The binder covers a surface of helices and loops on Cas4, an archaeal CRISPR-associated exonuclease, where aromatic and other nonpolar side chains lie among charged ones.

The target's sequence is: MIDVSDISQFLYCPRKIYFMKVLGIRMSKPKMEFGRDVHEEMYAKFKRRKSLKSYDILENVYLESERYHLKGFVDLILKSENEIIPVDIKFTRFDEIYYNWRMQIVAYAVLVEENFGIIVKRALIYNADKKEWREVEIFPEDRKMLKKIVESIEDIVANERIPPKTESKKCNYCEMQKIC

The starting minibinder, 65 residues long, is: QDIEELMARANFFAAARITPEEFREMSPEFLRQLLRAVEVQRGEFKSEESYERLRNLIKDKLARQ

The predicted pose of the binder on its target:
Amino acid sequence: MIDVSDISQFLYCPRKIYFMKVLGIRMSKPKMEFGRDVHEEMYAKFKRRKSLKSYDILENVYLESERYHLKGFVDLILKSENEIIPVDIKFTRFDEIYYNWRMQIVAYAVLVEENFGIIVKRALIYNADKKEWREVEIFPEDRKMLKKIVESIEDIVANERIPPKTESKKCNYCEMQKIC
Amino acid sequence: QDIEELMARANFFAAARITPEEFREMSPEFLRQLLRAVEVQRGEFKSEESYERLRNLIKDKLARQ
């Protein structure tokens, strides 16, 4: 099974999957952790929003999907009787939603809908630095593209083939630059 | 220009492997989301020409409907 974090890395550069999953090279950057005050402020904003006040909040939920060959931890799930909304927390000064972030939240959406039996129509990305969230609509096309992305990751791992170089400006910031 | 070829020139879209048939069937709502992603990630294209060709292809499809 592919971890949701592998999707983000693959979309950054397919060669990162080869280095990490085939060669076993670990990423050195620590995952950002956020403290009690960030949680309390975020929950207060959710509770003040009338459209969300009736939702139960589930935190750090591990899910798997055999259909999508996916696994991962979902930061938050807002659950009511008729709607379920995954929430992903980001620390960024940027307002735009990058494609790898979108596909990451789509991966959480399929994990959630498969395990809870409720179709996910929308998701939230909470920007903890700006203390704002953005709603992301989940389209049928997103689910189709997600399946193709997972297949591509599985092909790299199964065949142990190094993907072509992408050679973009992001290579200047890539921690794998020296071995690429 | 073939959409598949143009998508292959965008590093992040090459990974998605969108086919001409899939592009043809995309809803206007999804196409607007795709266009935004292309514009936000302009710097990830191999060249300015490849960026503009893909961007214009999406815009032209949106404008025809």
């Amino acid at each position: 099974m592919i971890d949701v974090s592998d999707i983000s890395q693959f979309l950054y550069c397919p060669r990162k999957i080869y280095f990490m999953k085939v060669l076993g090279i670990r990423m050195s950057k620590p995952k950002m952790e956020f403290g009690r005050d960030v949680h309390e402020e975020m929950y207060a904003k959710f509770k003040r929003r009338k459209s969300l006040k009736s939702y139960d909040i589930l935190e750090n939920v591990y899910l798997e999907s055999e259909r999508y060959h996916l696994k991962g931890f979902v930061d938050l799930i807002l659950k009511s009787e008729n709607e379920i909304i995954p929430v992903d927390i980001k620390f960024t000064r940027f307002d735009e939603i990058y494609y790898n972030w979108r596909m990451q939240i789509v991966a959480y959406a399929v994990l959630v809908e498969e395990n809870f039996g409720i179709i996910v129509k929308r998701a939230l990305i909470y920007n903890a630095d700006k203390k704002e969230w953005r709603e992301v609509e989940i389209f049928p096309e997103d689910r189709k593209m997600l399946k193709k992305i997972v297949e591509s990751i599985e092909d790299i791992v199964a065949n142990e083939r190094i993907p072509p170089k992408t050679e973009s400006k992001k290579c200047n910031y890539c921690e794998m630059q020296k071995i690429c | 220009q073939d959409i598949e070829e143009l998508m292959a020139r965008a590093n992040f879209f090459a990974a998605a492997r969108i086919t001409p048939e899939e592009f043809r069937e995309m809803s206007p709502e999804f196409l607007r989301q795709l266009l935004r992603a292309v514009e936000v990630q302009r710097g990830e294209f191999k060249s300015e020409e490849s960026y503009e060709r893909l961007r214009n292809l999406i815009k032209d499809k949106l404008a025809r409907q």

Every structure and every statement about binding here comes from computational prediction, with nothing measured.

Residues numbered above 65 always belong to the target, and lower numbers belong to the binder unless stated otherwise. At the start, the binder's first helix meets Tyr99 and Thr166, while the following loop and second helix reach Met145 and Lys148. Its third helix runs from Phe139 past Arg102 and Tyr99 to Lys170. This design is the current lead until another improves on it.

What happens with E25W/F30Y/E44D? Glu25 in the second helix grazes Glu141. In the third, Phe30 lies against Phe139, Glu141, Asp142 and Met145, and Glu44 forms a salt bridge with Lys170. Predicted affinity is essentially unchanged, so the starting design stays. Trp25 finds no lasting partner, Tyr30 loses Met145, and Asp44 touches Lys170 without the bridge. These changes may be minor or may offset each other.

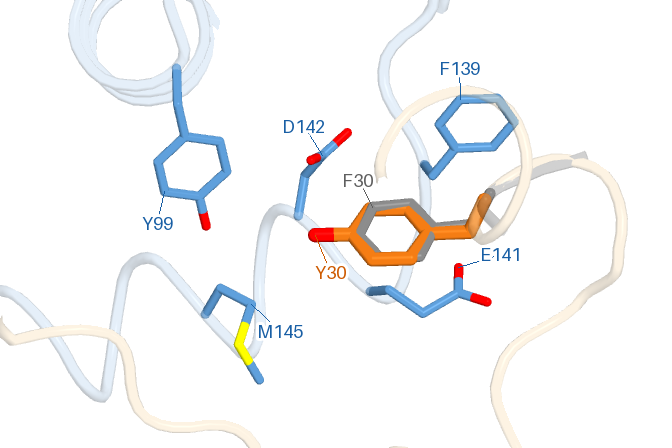
F30Y is shown with the old side chain gray, the new one orange, and target residues including Phe139, Glu141 and Met145 blue. Throughout, dashed lines are the polar contacts of just the one model drawn; the description keeps to bonds found in a majority of the models.

How does R17E/E44Q fare, given that the backbone of loop residue Arg17 hydrogen-bonds to Lys148 and Glu44 pairs with Lys170? It is expected to reduce affinity. Glu17 keeps the backbone bond, while neutral Gln44 touches Lys170 but cannot form a salt bridge. That loss may matter, as may the charge reversal at 17.

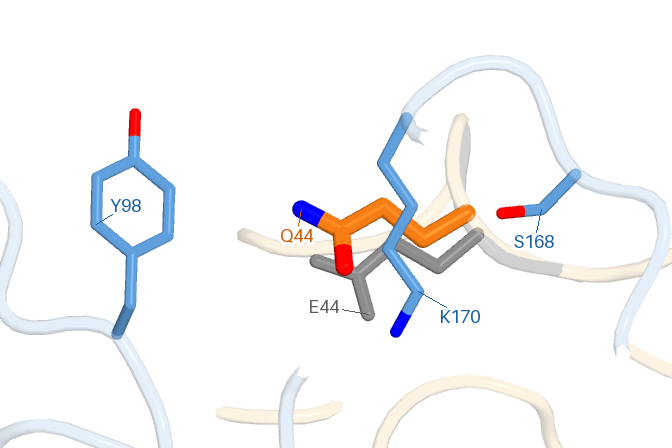
E44Q is shown with target Tyr98, Ser168 and Lys170.

Asn11 in the first helix touches Thr166. In the loop, Ala16 skims Tyr99, Met145, Lys148 and Ile149, and Ile18 rests on Met145. What does N11Y/A16M/I18M do? Affinity is expected to fall. Tyr11 keeps Thr166 and Met16 settles against Tyr99, Met145 and Ile149, but Met18 hardly reaches the target. Extra bulk may shift how the loop sits.

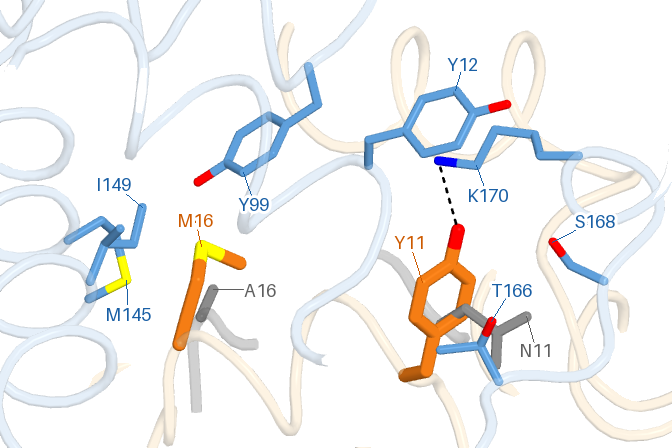
N11Y and A16M appear with target residues including Tyr99, Met145, Ile149 and Thr166.

What about I18A/E44D, which shortens the side chains touching Met145 and Lys170? This design is expected to enhance affinity and becomes the current lead. Ala18 only brushes Met145, Ala16 now meets Ile149, and Asp44 keeps the salt bridge this time. A smaller residue at 18 may let the loop settle, though neither substitution is tested alone.

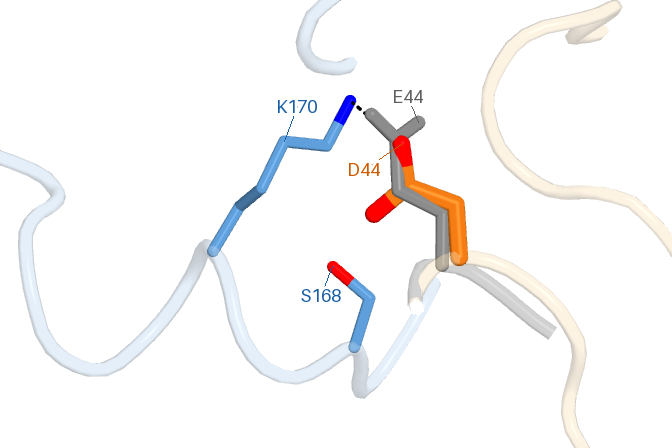
E44D is shown beside target Ser168 and Lys170.

Ala14, ending the first helix, contacts the target's Phe10 and Pro14. Ala15 grazes that same Phe10 and Ser152, and Phe30 lies on Phe139, Glu141 and Asp142. What follows from A14M/A15G/F30Y? Enhanced affinity is predicted, and all three substitutions join the current lead. Met14 reaches Tyr99 and Met145, Gly15 makes only light contacts, and Tyr30 keeps the same partners. Elsewhere, Glu25 gains a salt bridge to Lys144. Flexible methionine spanning two largely nonpolar side chains is a plausible contributor.

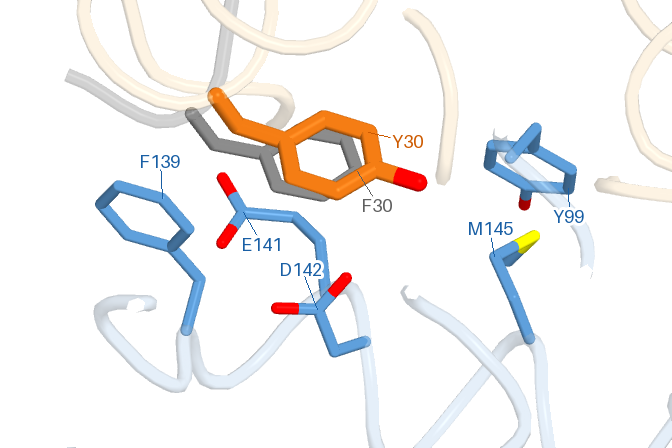
F30Y appears among target Tyr99, Phe139, Glu141, Asp142 and Met145.

Arg17 now only skims Lys148, while Asp44 touches Lys170 and hydrogen-bonds through its backbone to Ser168 and Lys169. How does R17L/D44H compare? It is expected to reduce affinity sharply. His44 preserves those contacts, and Leu17 even gains contact with Lys148 and Ile149, so contacts explain little. Removing a negative charge beside two target lysines may be costly.

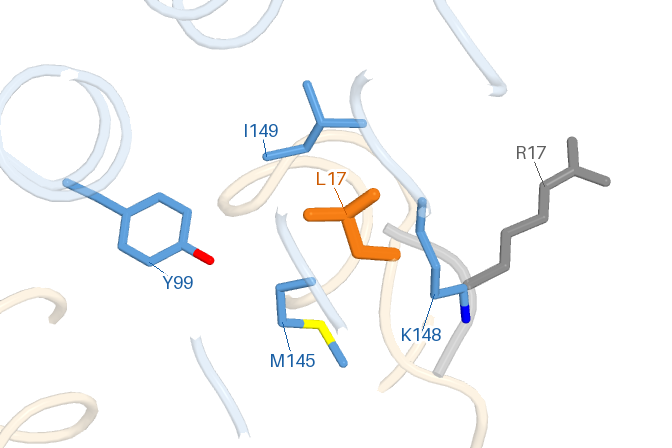
R17L is shown with target Tyr99, Met145, Lys148 and Ile149.

What comes of A16V/V40A, where Ala16 touches Met145 and Val40 in the third helix lies against Glu96 and Tyr98? The prediction is reduced affinity. Val16 meets Lys148 and Ile149 instead, and Met14 loses Met145. Ala40 keeps both partners but presumably covers less of them, while branched valine may crowd the loop.

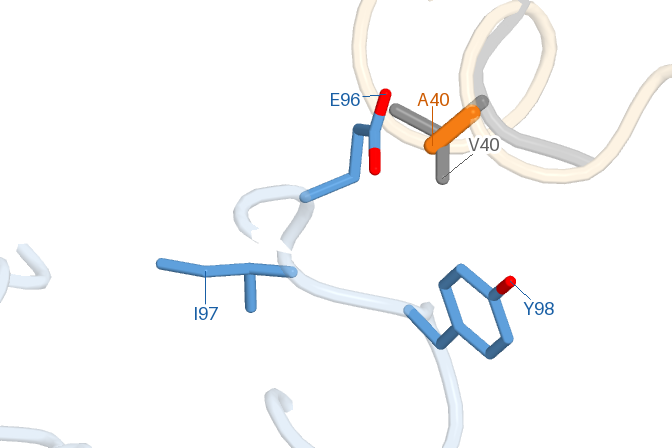
V40A appears beside target Glu96, Ile97 and Tyr98.

Arg17 lies at the edge of Lys148, and Gln33 in the third helix hydrogen-bonds to Arg102 and touches Phe139. What is the effect of R17Y/Q33W? A large drop in affinity is expected. Tyr17 makes a backbone hydrogen bond to Lys148. Trp33 lies against Tyr99 and Arg102 without glutamine's hydrogen bond, and Ala37 loses Tyr99, suggesting that the large ring intrudes on its neighbour's space.

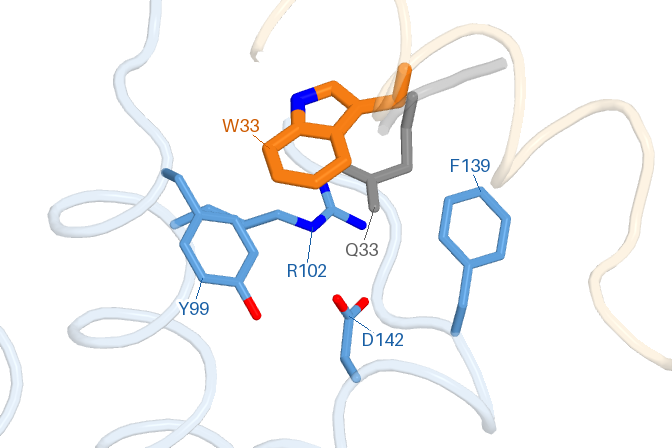
Q33W is shown with target Tyr99, Arg102, Phe139 and Asp142.

How does F13M/M14L/E25Q turn out, when Phe13 in the first helix rests on Tyr99, Met14 spans Tyr99 and Met145, and Glu25 pairs with Lys144? It is expected to reduce affinity greatly. Met13 moves to Ser168, Leu14 only brushes the target's Leu11 and Tyr99, and Gln25 has no stable partner. Uncovering Tyr99 may be the main cost, since Glu22 takes over the bridge to Lys144.

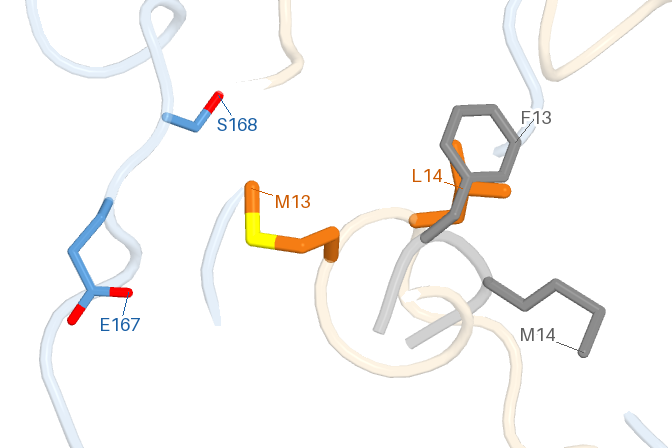
M14L and F13M appear with target Glu167 and Ser168, the old binder laid onto the new pose.

Met14 contacts Tyr99 and Met145, loop residue Met26 grazes Glu141, and Glu29 in the third helix touches Phe139. What if all three turn aromatic, in M14F/M26F/E29Y? Predicted affinity falls steeply. Phe14 keeps only Tyr99, Phe26 meets Glu141 and Met145, and Tyr29 stays on Phe139. The rings may displace other interactions, as Phe13 leaves Tyr99 and the polar links from Glu25 and Gln33 disappear.

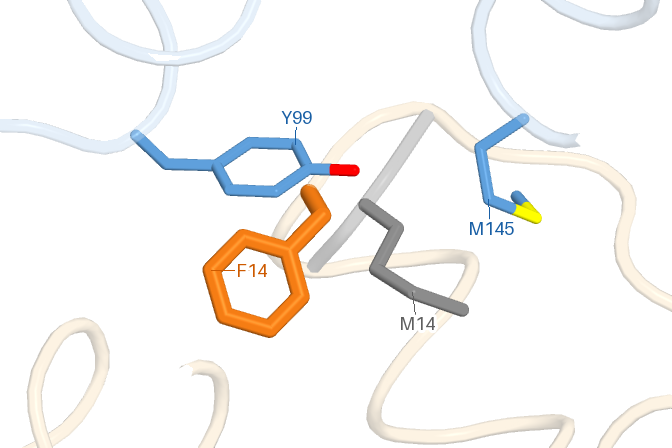
M14F is shown with target Tyr99 and Met145.

Where does E29Q/Q33Y take the design, given that both old residues touch Phe139 and Gln33 also bonds to Arg102? Much reduced affinity is expected. Gln29 stays on Phe139, but Tyr33 behaves like tryptophan before it, lying against Tyr99 and Arg102 without the hydrogen bond while Ala37 loses Tyr99. The repetition suggests that rings fit poorly here.

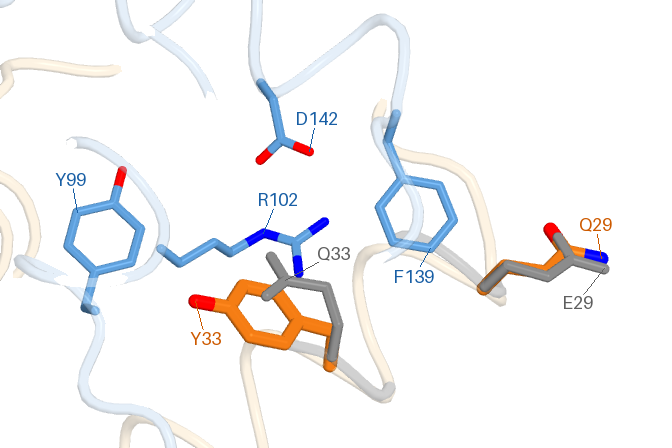
Q33Y and E29Q appear with target Tyr99, Arg102, Phe139 and Asp142.

Leu34 in the third helix makes only glancing contact with Tyr99. What does L34H do alone? It is expected to reduce affinity substantially. His34 sits against Tyr99, but Met14 loses Met145, Phe12 loses Thr166 and Glu25 loses its salt bridge. Leucine may support the binder's own helix packing in a way that polar histidine cannot.

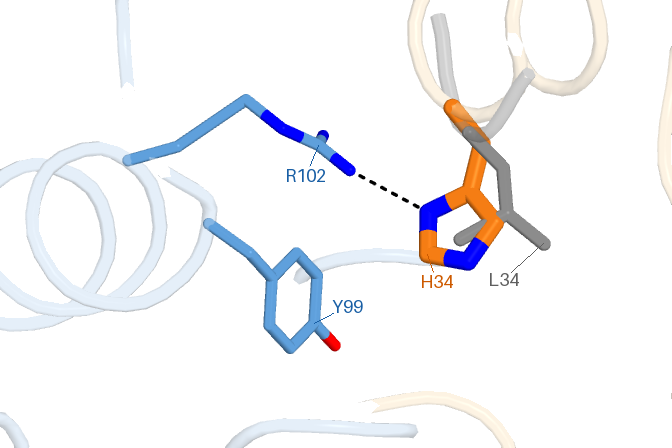
L34H is shown beside target Tyr99 and Arg102.

One turn along the helix, Ala37 rests on Tyr99. How does A37D fare? This substitution is expected to enhance affinity and is carried into the current lead. Asp37 keeps Tyr99 and adds a salt bridge to Arg102, which gives up its hydrogen bond with Gln33. The Met14 backbone also gains a hydrogen bond to Tyr99. The gain belongs to this single change, probably because a short acidic side chain can reach the arginine without crowding the tyrosine.

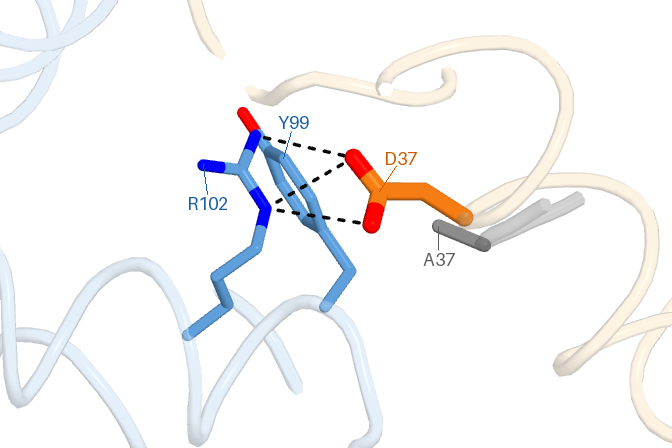
A37D is shown beside target Tyr99 and Arg102.

What results from A18V/D37N/K46A, with Ala18 on Met145, Asp37 paired to Arg102 and loop residue Lys46 paired to Glu167? Affinity is expected to decline. Val18 keeps Met145 and Asn37 keeps Tyr99, but Ala46 scarcely reaches Glu167 and both salt bridges vanish. Asparagine resembles aspartate in shape, which points to charge, although the other substitutions may share the cost.

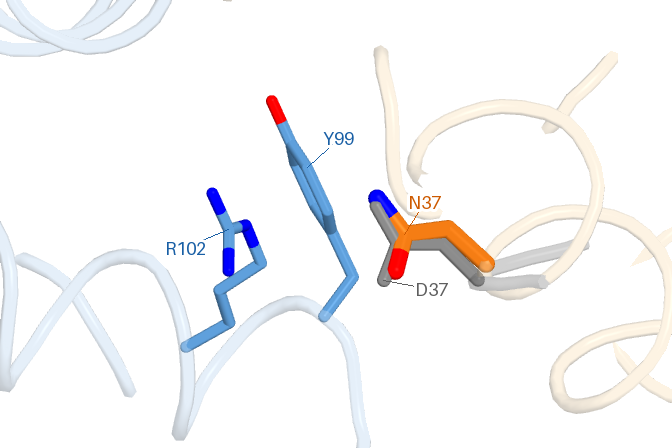
D37N appears with target Tyr99 and Arg102.

Ala18 touches Met145, whereas Pro20 in the second helix has no regular target partner. What does A18V/P20K bring? Reduced affinity is predicted. Val18 still meets Met145 and Lys20 finds no partner, but Ala16 loses Met145 and Glu25 loses Lys144. That bridge breaks in both Val18 designs, hinting that valine shifts the loop, though replacing proline could also alter the helix.

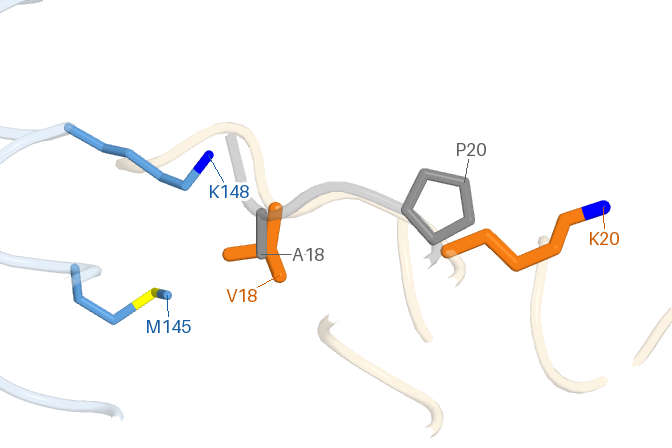
A18V and P20K are shown with target Met145 and Lys148.

Gln33 now lies against Arg102 and Phe139 without a hydrogen bond. What happens with Q33L? It is expected to reduce affinity severely. Leu33 keeps both partners, and although Gln41 loses side-chain contact with Tyr99, the contacts hardly explain so large an effect. A polar amide may suit the charged surroundings of Arg102 better than a hydrocarbon does.

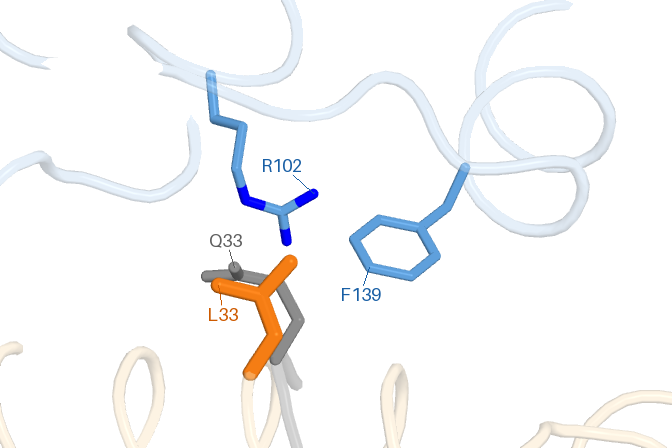
Q33L appears beside target Arg102 and Phe139.

The best design overall carries A14M/A15G/I18A/F30Y/A37D/E44D, which together are expected to enhance affinity greatly over the start. Its sequence is: QDIEELMARANFFMGARATPEEFREMSPEYLRQLLRDVEVQRGDFKSEESYERLRNLIKDKLARQ

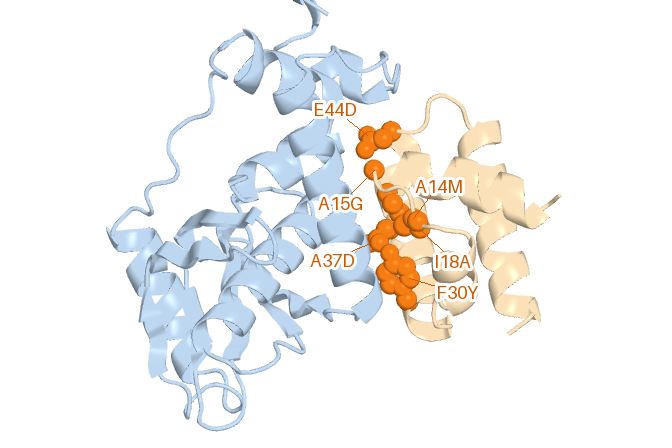
The whole final complex has the target in pale blue, the binder in pale orange, and side chains that differ from the start as orange spheres.

The predictions favor a binder that covers the target's Tyr99 and Met145 and matches the charges around them. Binder Phe13, Met14, Asp37 and Gln41 surround Tyr99, and methionine at 14 also reaches Met145, which leucine and phenylalanine fail to do in the designs containing them. Small residues at 16 and 18 appear to suit the loop over Met145, while an aromatic ring at 30 covers Phe139 and Val40 covers Tyr98.

Among the charges, the clearest preference is for aspartate at 37, facing Arg102. Acidic residues at 22, 25 and 44 face Lys148, Lys144 and Lys170, and Lys46 pairs with Glu167, though none is tested alone. Single substitutions support keeping glutamine at 33 and leucine at 34. The combined ones argue, less firmly, against rings at 33, bulk at 16 and 18, replacing Arg17, and neutralizing the charges around the edge of the interface.